User: Here is the target, a DUF1311 domain-containing protein from Paracoccaceae: MPSSAGAWDWTKHDWGEVDRAMVEACLSQMPVGVAHPPCVGRAAEVCETTPPRHQTTLDIVDCRMTEAVVRDEIVEAGYDEQHSLLVTAGRNVAGNGRLSEAEALNAAHEAWKIYREAQCDLVYALNQGGSIKNVRAPICNLNMTADRAIQMRDLFWPPQ

And here is the starting nanobody: DVQLQASGGGSVQAGGSLRLSCVASQNIFGAFLNGWYRQVPGSQRERVALIYRYITAYAGSVEGRFTISRDNAKNSIYLQMNNLKPEDSAVYYCRAGDRRSYWGQGTQVTVSS

Backbone model:
């Protein structure tokens, strides 16, 4: 940056930002067929331990949800790209009583979002009686979203 | 661009209650990273409460006294603050967003002993 004395834009900063490049590297460097790479959650761990954060419950929830947001963006961007390519190629017209490719992709994407929500609601419900449910449900969200990003990448590999 | 407007601050004696509101110009509070922060002049901004759907987390200093909630129909989040202490005096800011953070302009809370 040309000057550290520039105006503070607090509308774009907080203490909870996760290193997006670390998340992208986690996804892009994993071989096809690796279902749950060990780097899932690592950006969140860095976020949790970077001062002023000290791994409080609030820090953990914030940082894990933030990594989940970055990974959700990757899932949504991947979906949008692939859906647009199918539409542009004319692969969005159903025939013979079957879903078109674009329709099938959309249906799978929407069903997965509904399933993710329901599954993590189940995690929340099964951990009643304490504050642990407020930690485990965000972790569920992160893990399912990370897995989905890999599934989508692998489904369309190699890129055309 | 998303606009957030925070309100509900004021002066109250210790033990009192206040309810803060934050209204968004768009339906943004369905995103992951919504919450309330506070700042005393000369100090770093601290997180007070976060909400995603029904999942909540609170700073230890306010847990049991403050409740965050959301009303999607009104594009709003709230912070109910009970049993207020002088240490709770600060400018309170709401935050929303998932890919980019959006912040309200702040509302002053002053708790006198």

Where does the nanobody sit?

Expert: All structures and binding effects here are computed, not measured in a laboratory. Numbering is sequential along each chain, not by an antibody scheme.

The site is mostly helical. One target helix presents the hydrophobic Leu58, Val61, Met65 and Val69 among the acidic Asp59, Asp62 and Asp72, and the binder's CDR1, CDR2 and framework Arg47 lie against it. CDR2 also reaches target Glu117, Asp121, Tyr124 and Asn134, while the framework and CDR3 meet a target loop carrying Trp10 and Asp14.

User: Take the starting nanobody as the parent sequence, replaced whenever a step improves on it. Determine whether binding rises after F32G/T56I.

Expert: No, it is predicted to fall. In the parent, CDR1 Phe32 rests on target Met65, Val69 and Asp72, and CDR2 Thr56 has a backbone hydrogen bond with target Asn134. Glycine removes the ring, which plausibly costs packing. The variant cannot be placed reliably on the target, so its contacts are unknown.

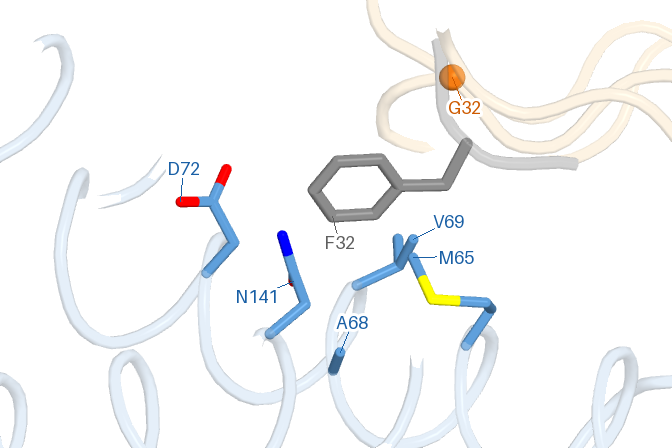
The F32G site near target Met65, Val69 and Asp72, with the old side chain in gray, the new residue in orange and target residues in blue. Only one of the repeated predictions is pictured each time, with dashes for its possible hydrogen bonds; the description keeps to bonds found in a majority of the models.

User: Is L50Q/Y52N likely to hurt the interaction?

Expert: Yes, it is predicted to hurt it badly. Binder Leu50 lies against target Leu58 and Asp62, and its CDR2 neighbor Tyr52 against target Met65. No dependable pose emerges for the variant, but two polar amides are probably poor partners for leucine and methionine.

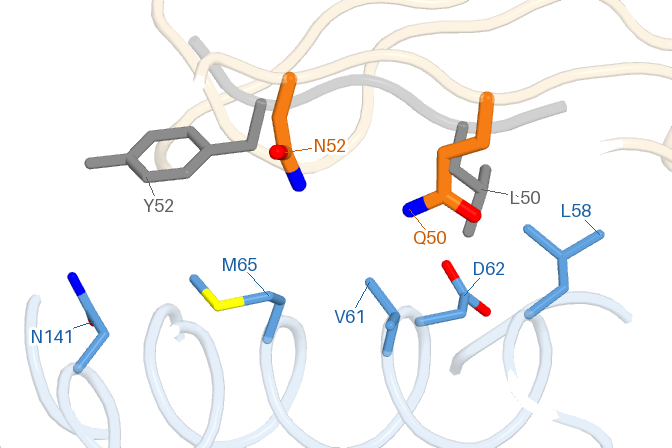
L50Q/Y52N with target Leu58, Val61, Asp62 and Met65.

User: Is the Y58R/R99S variant a stronger binder?

Expert: No, it is modelled as weaker. Binder Tyr58 in CDR2 only grazes target Leu58, and Arg99 in CDR3 hardly reaches target Glu73 and Glu76. The variant's placement is uncertain, and such marginal contacts do not explain the drop.

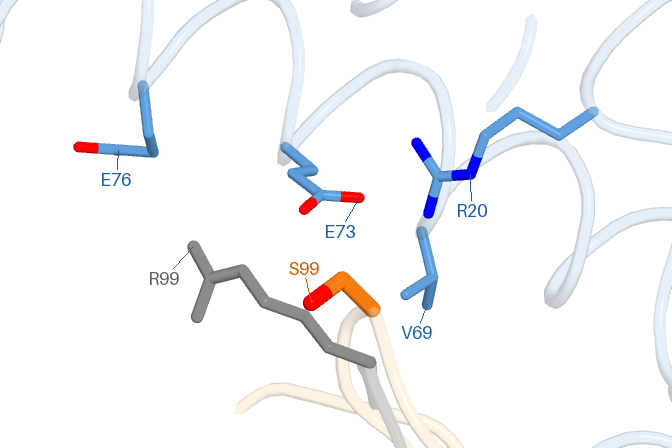
R99S with target Arg20, Val69, Glu73 and Glu76.

User: Suppose Y58S/S101K goes in. What happens to binding?

Expert: Predicted binding stays about level, so the parent sequence stands. Binder Ser58 skims target Leu58 as the tyrosine does. In CDR3, Ser101 scarcely meets target Asp14, whereas Lys101 lies against it and hydrogen bonds to its backbone. The added contact brings no net gain for the pair.

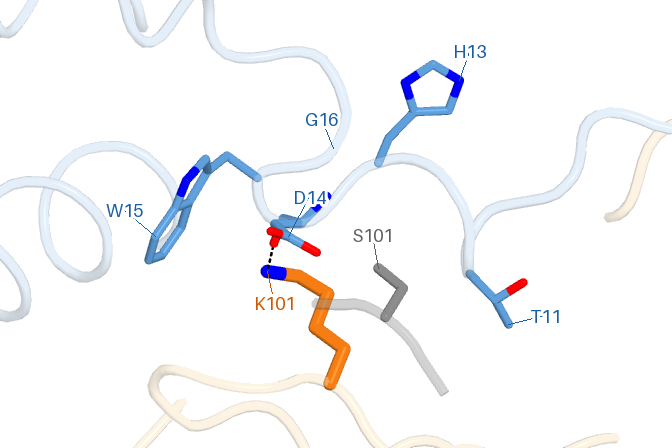
S101K beside target His13, Asp14 and Trp15.

User: What happens to binding in the R53G/S101A variant?

Expert: It is expected to go down. Binder Arg53 in CDR2 forms salt bridges with target Glu117 and Asp121, while glycine holds no lasting contact. Ala101 settles on target Trp15, but the pose shifts and binder Ile55 leaves target Asn134. Losing the charge pairing is a plausible cause, though this step does not separate the substitutions.

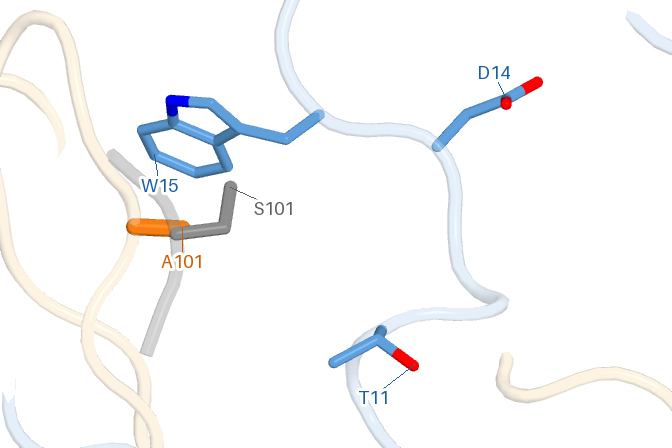
S101A with target Thr11, Asp14 and Trp15.

User: Determine whether binding rises after Y52M/T56D.

Expert: No, computed binding falls sharply. The binder gives up the Tyr52 ring on target Met65 and gains a negative charge at position 56, whose backbone bond in the parent is with target Asn134. That charge may be unwelcome on an acidic site, but there is no trustworthy pose to check.

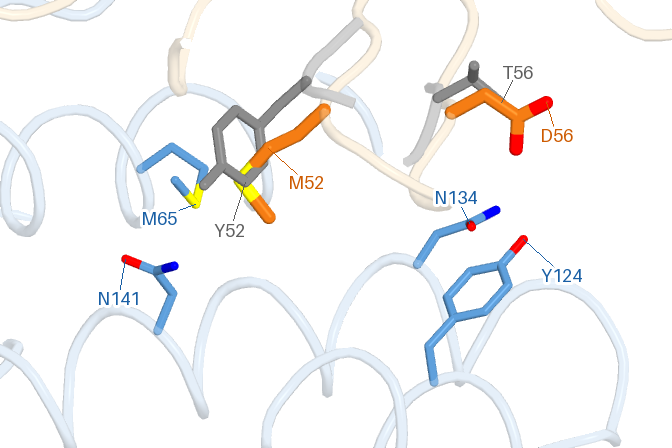
Y52M/T56D with target Met65, Tyr124 and Asn134.

User: Is L50V/Y52P likely to hurt the interaction?

Expert: Yes, the predicted loss is large. Valine shortens the binder side chain that reaches target Leu58 and Asp62, while proline removes the ring on target Met65 and may distort the CDR2 backbone. These are inferences from the parent, since the variant finds no convincing placement.

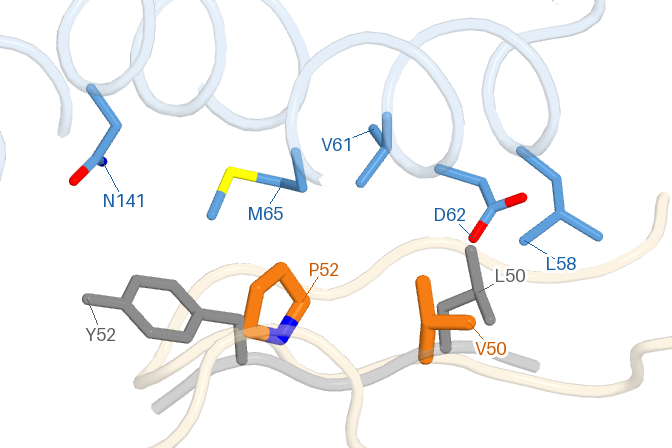
L50V/Y52P with target Leu58, Asp62 and Met65.

User: Is the L33K/G97L variant a stronger binder?

Expert: Yes, it is predicted to be much stronger. Binder Leu33 in CDR1 simply touches target Met65 and Thr66. Lys33 keeps the Met65 contact, hydrogen bonds to Thr66 and forms salt bridges with target Glu17 and Asp62. Lysine seems suited here, with a hydrocarbon stem for the methionine and a charged tip for the acids.

In CDR3, Gly97 has no stable contact, whereas Leu97 rests on target Asp14 and Val69. The pose shifts, adding a salt bridge from binder Arg95 to target Glu17 and a backbone hydrogen bond from binder Ser101 to target Asp14. The credit cannot be divided, and both substitutions join the parent sequence.

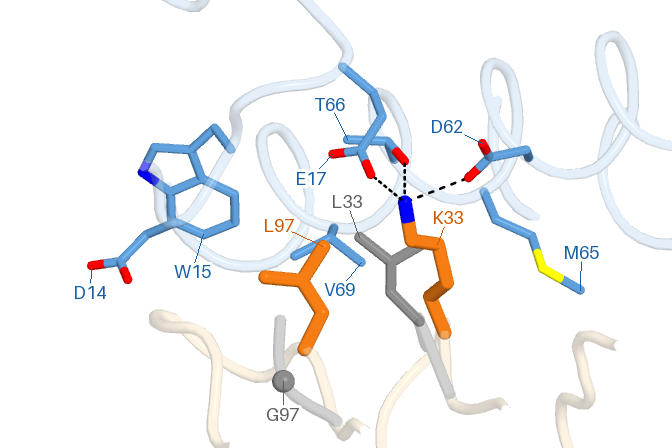
L33K/G97L with target Asp14, Glu17, Asp62, Met65, Thr66 and Val69.

User: Suppose Y54H/R99E is added to that parent. What happens to binding?

Expert: Modelled binding decreases steeply. Binder Tyr54 in CDR2 hydrogen bonds to target Asp121 and lies against both it and Tyr124, while His54 only brushes target Glu117 and Asp121. Binder Arg99 leans on target Glu73 in this parent, and Glu99 loses that contact, perhaps through charge repulsion. The binder moves, gaining contacts with target Asp14 and Trp15, but its Lys33 loses the bridge to target Glu17.

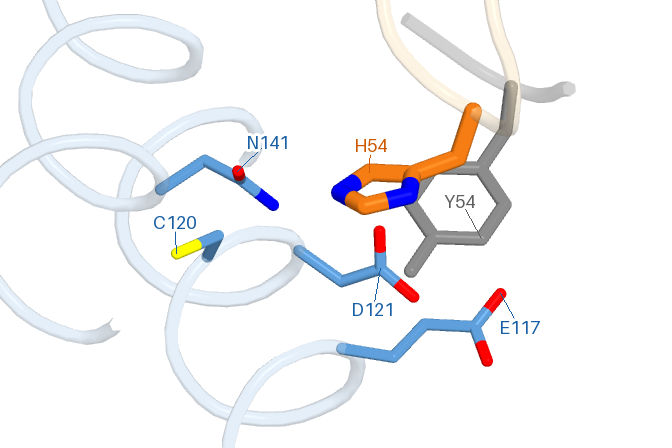
Y54H near target Glu117 and Asp121, with the old binder laid onto the new pose.

User: What happens to binding in the R53S/R99T variant?

Expert: It is predicted to go far down. Binder Ser53 loses the arginine's salt bridges to target Glu117 and Asp121, and Thr99 hardly reaches target Glu73. As the pose shifts, binder Tyr54 loses its hydrogen bond to target Asp121, and Lys33 its bridge to target Glu17. Removing two positive charges probably suits this acidic surface poorly.

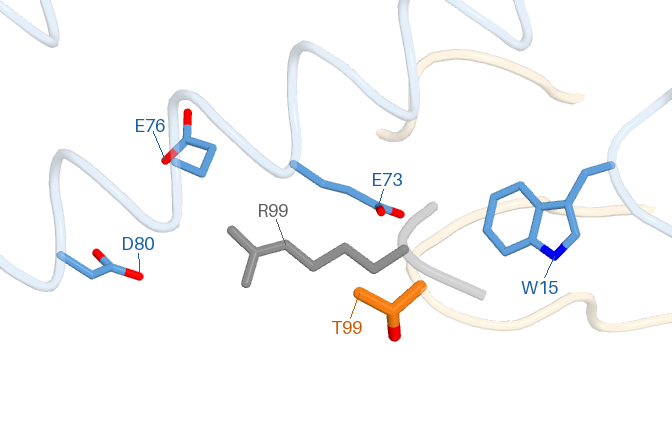
R99T with target Glu73, Glu76 and Asp80.

User: Determine whether binding rises after Y58L/L97V.

Expert: No, it is expected to fall. Binder position 58 stays at the fringe of target Leu58, while the shorter Val97 keeps target Val69 but no longer reaches Asp14. In the altered pose, binder Arg47 and Arg95 gain hydrogen bonds to the target backbone, but Tyr54 and Thr56 lose theirs with target Asp121 and Asn134. The losses apparently outweigh the gains.

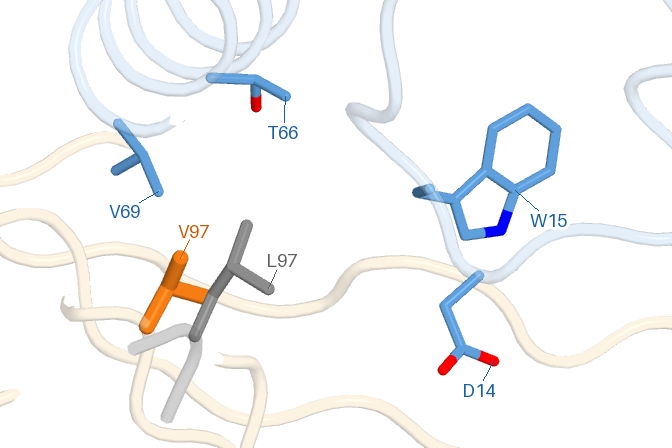
L97V with target Asp14, Trp15 and Val69.

User: Is Y54F/S101R likely to hurt the interaction?

Expert: Yes, severely, according to the prediction. Binder Phe54 stays on target Tyr124 and makes a backbone hydrogen bond with it, but it lacks tyrosine's hydroxyl and loses the bond to target Asp121. Arg101 gives up the backbone bond to target Asp14 and only skims Lys12. The pose shifts, again separating binder Lys33 from target Glu17. The hydroxyl may matter, though either substitution could be responsible.

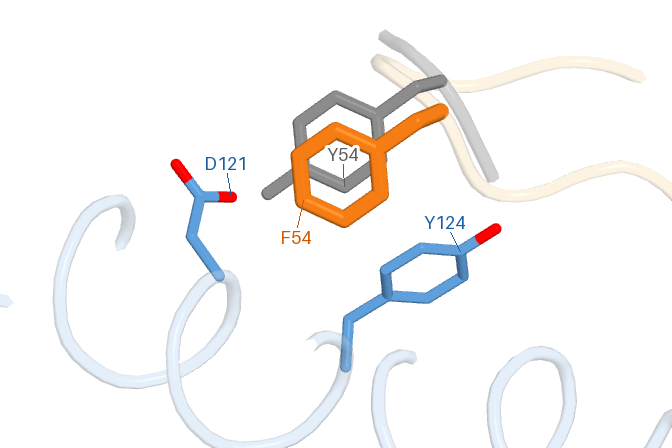
Y54F with target Asp121 and Tyr124.

User: Is the F32G/S101D variant a stronger binder?

Expert: No, it is computed to be weaker. In this parent, binder Phe32 covers target Ala68, Val69, Asp72 and Arg116, whereas Gly32 just grazes Val69. Binder Asp101 loses the backbone bond to target Asp14, possibly because the acids repel. The binder also shifts, and its Arg53 trades its salt bridges for a position near the positively charged target Arg116.

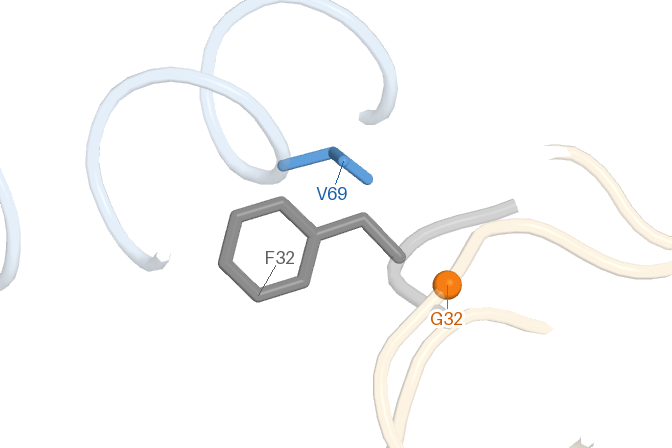
F32G near target Val69, with the old binder laid onto the new pose.

User: Suppose L50R/A59G goes in. What happens to binding?

Expert: Predicted binding decreases greatly. Binder Leu50 sits against target Leu58 and Asp62, while Ala59 in CDR2 makes only glancing contact with that leucine. Arginine may be too long and polar for this packed spot despite the nearby acid, and glycine may loosen the backbone. The variant has no reliable pose to confirm either idea.

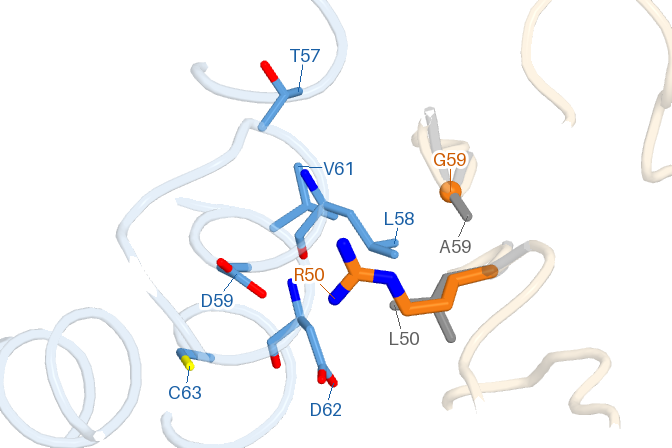
L50R/A59G near target Leu58, Asp59 and Asp62, with the variant laid onto the earlier design's pose.

User: What happens to binding in the Y54S/D98Y variant?

Expert: It is predicted to go up, and both substitutions are kept. Binder Ser54 gives up the ring's packing on target Asp121 and Tyr124 but still hydrogen bonds to Asp121, unlike histidine or phenylalanine. In CDR3, Asp98 has no steady partner, whereas Tyr98 lies across target Val69, Asp72 and Glu73 and hydrogen bonds to Asp72. A neutral ring plausibly suits that acidic stretch better than a carboxylate, though its effect is not isolated.

The pose shifts too. Binder Tyr37 and Arg45 pick up target Trp15, while Phe32 leaves target Val69, Asp72 and Arg116.

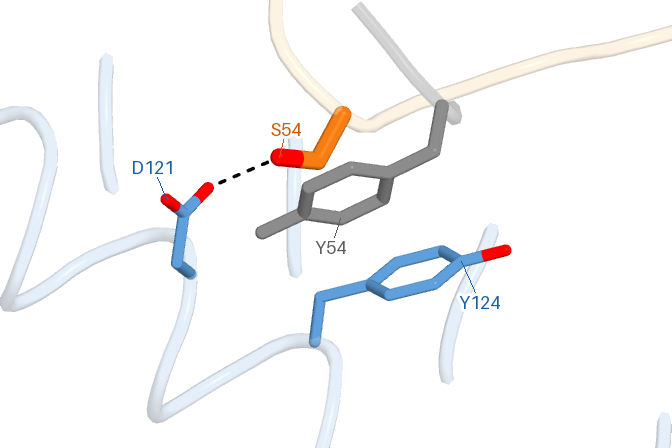
Y54S with target Asp121 and Tyr124.

User: Which design comes out best overall?

Expert: The one carrying L33K/Y54S/G97L/D98Y, which is predicted to bind far better than the start and has a confidently modelled interface.

Its sequence is: DVQLQASGGGSVQAGGSLRLSCVASQNIFGAFKNGWYRQVPGSQRERVALIYRSITAYAGSVEGRFTISRDNAKNSIYLQMNNLKPEDSAVYYCRALYRRSYWGQGTQVTVSS

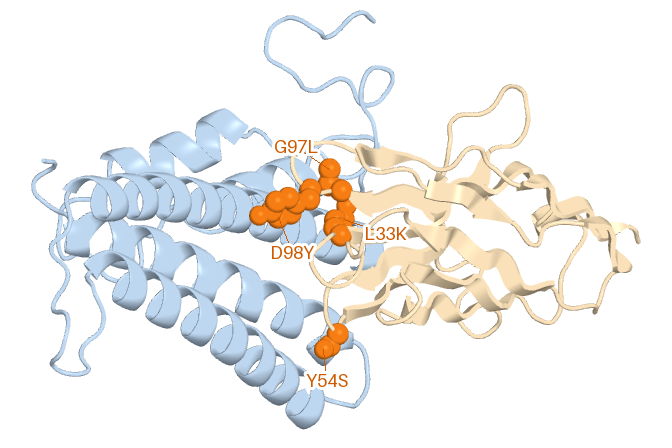
The whole final complex, with the target in pale blue, the binder in pale orange and the side chains that differ from the start as orange spheres.

User: What does this target want from a binder?

Expert: The predictions favor hydrophobic cover for target Leu58, Val61, Met65 and Val69, with positive charges and hydrogen bond donors for the surrounding acids. Every step pairs two substitutions, so preferences at single positions are inferences.

On the binder, they favor Leu50 and Tyr52 at the center, supported by Ile55 and Ala57. Around these, Lys33 and Arg47 pair with target Asp62, Tyr98 meets target Asp72, and a hydroxyl-bearing side chain at position 54 bonds to target Asp121. They also favor keeping binder Phe32, Arg53, Leu97 and Arg99. The final contacts explain that only partly: Arg99 holds target Glu73, but Phe32 and Leu97 are no longer prominent contacts and Arg53 has lost its salt bridges.

The predictions argue most strongly against replacing binder Leu50 or Tyr52, as every such variant fares far worse. They also disfavor losing the hydrogen bond to target Asp121, and adding acids at binder positions 56, 99 or 101 opposite an already acidic surface.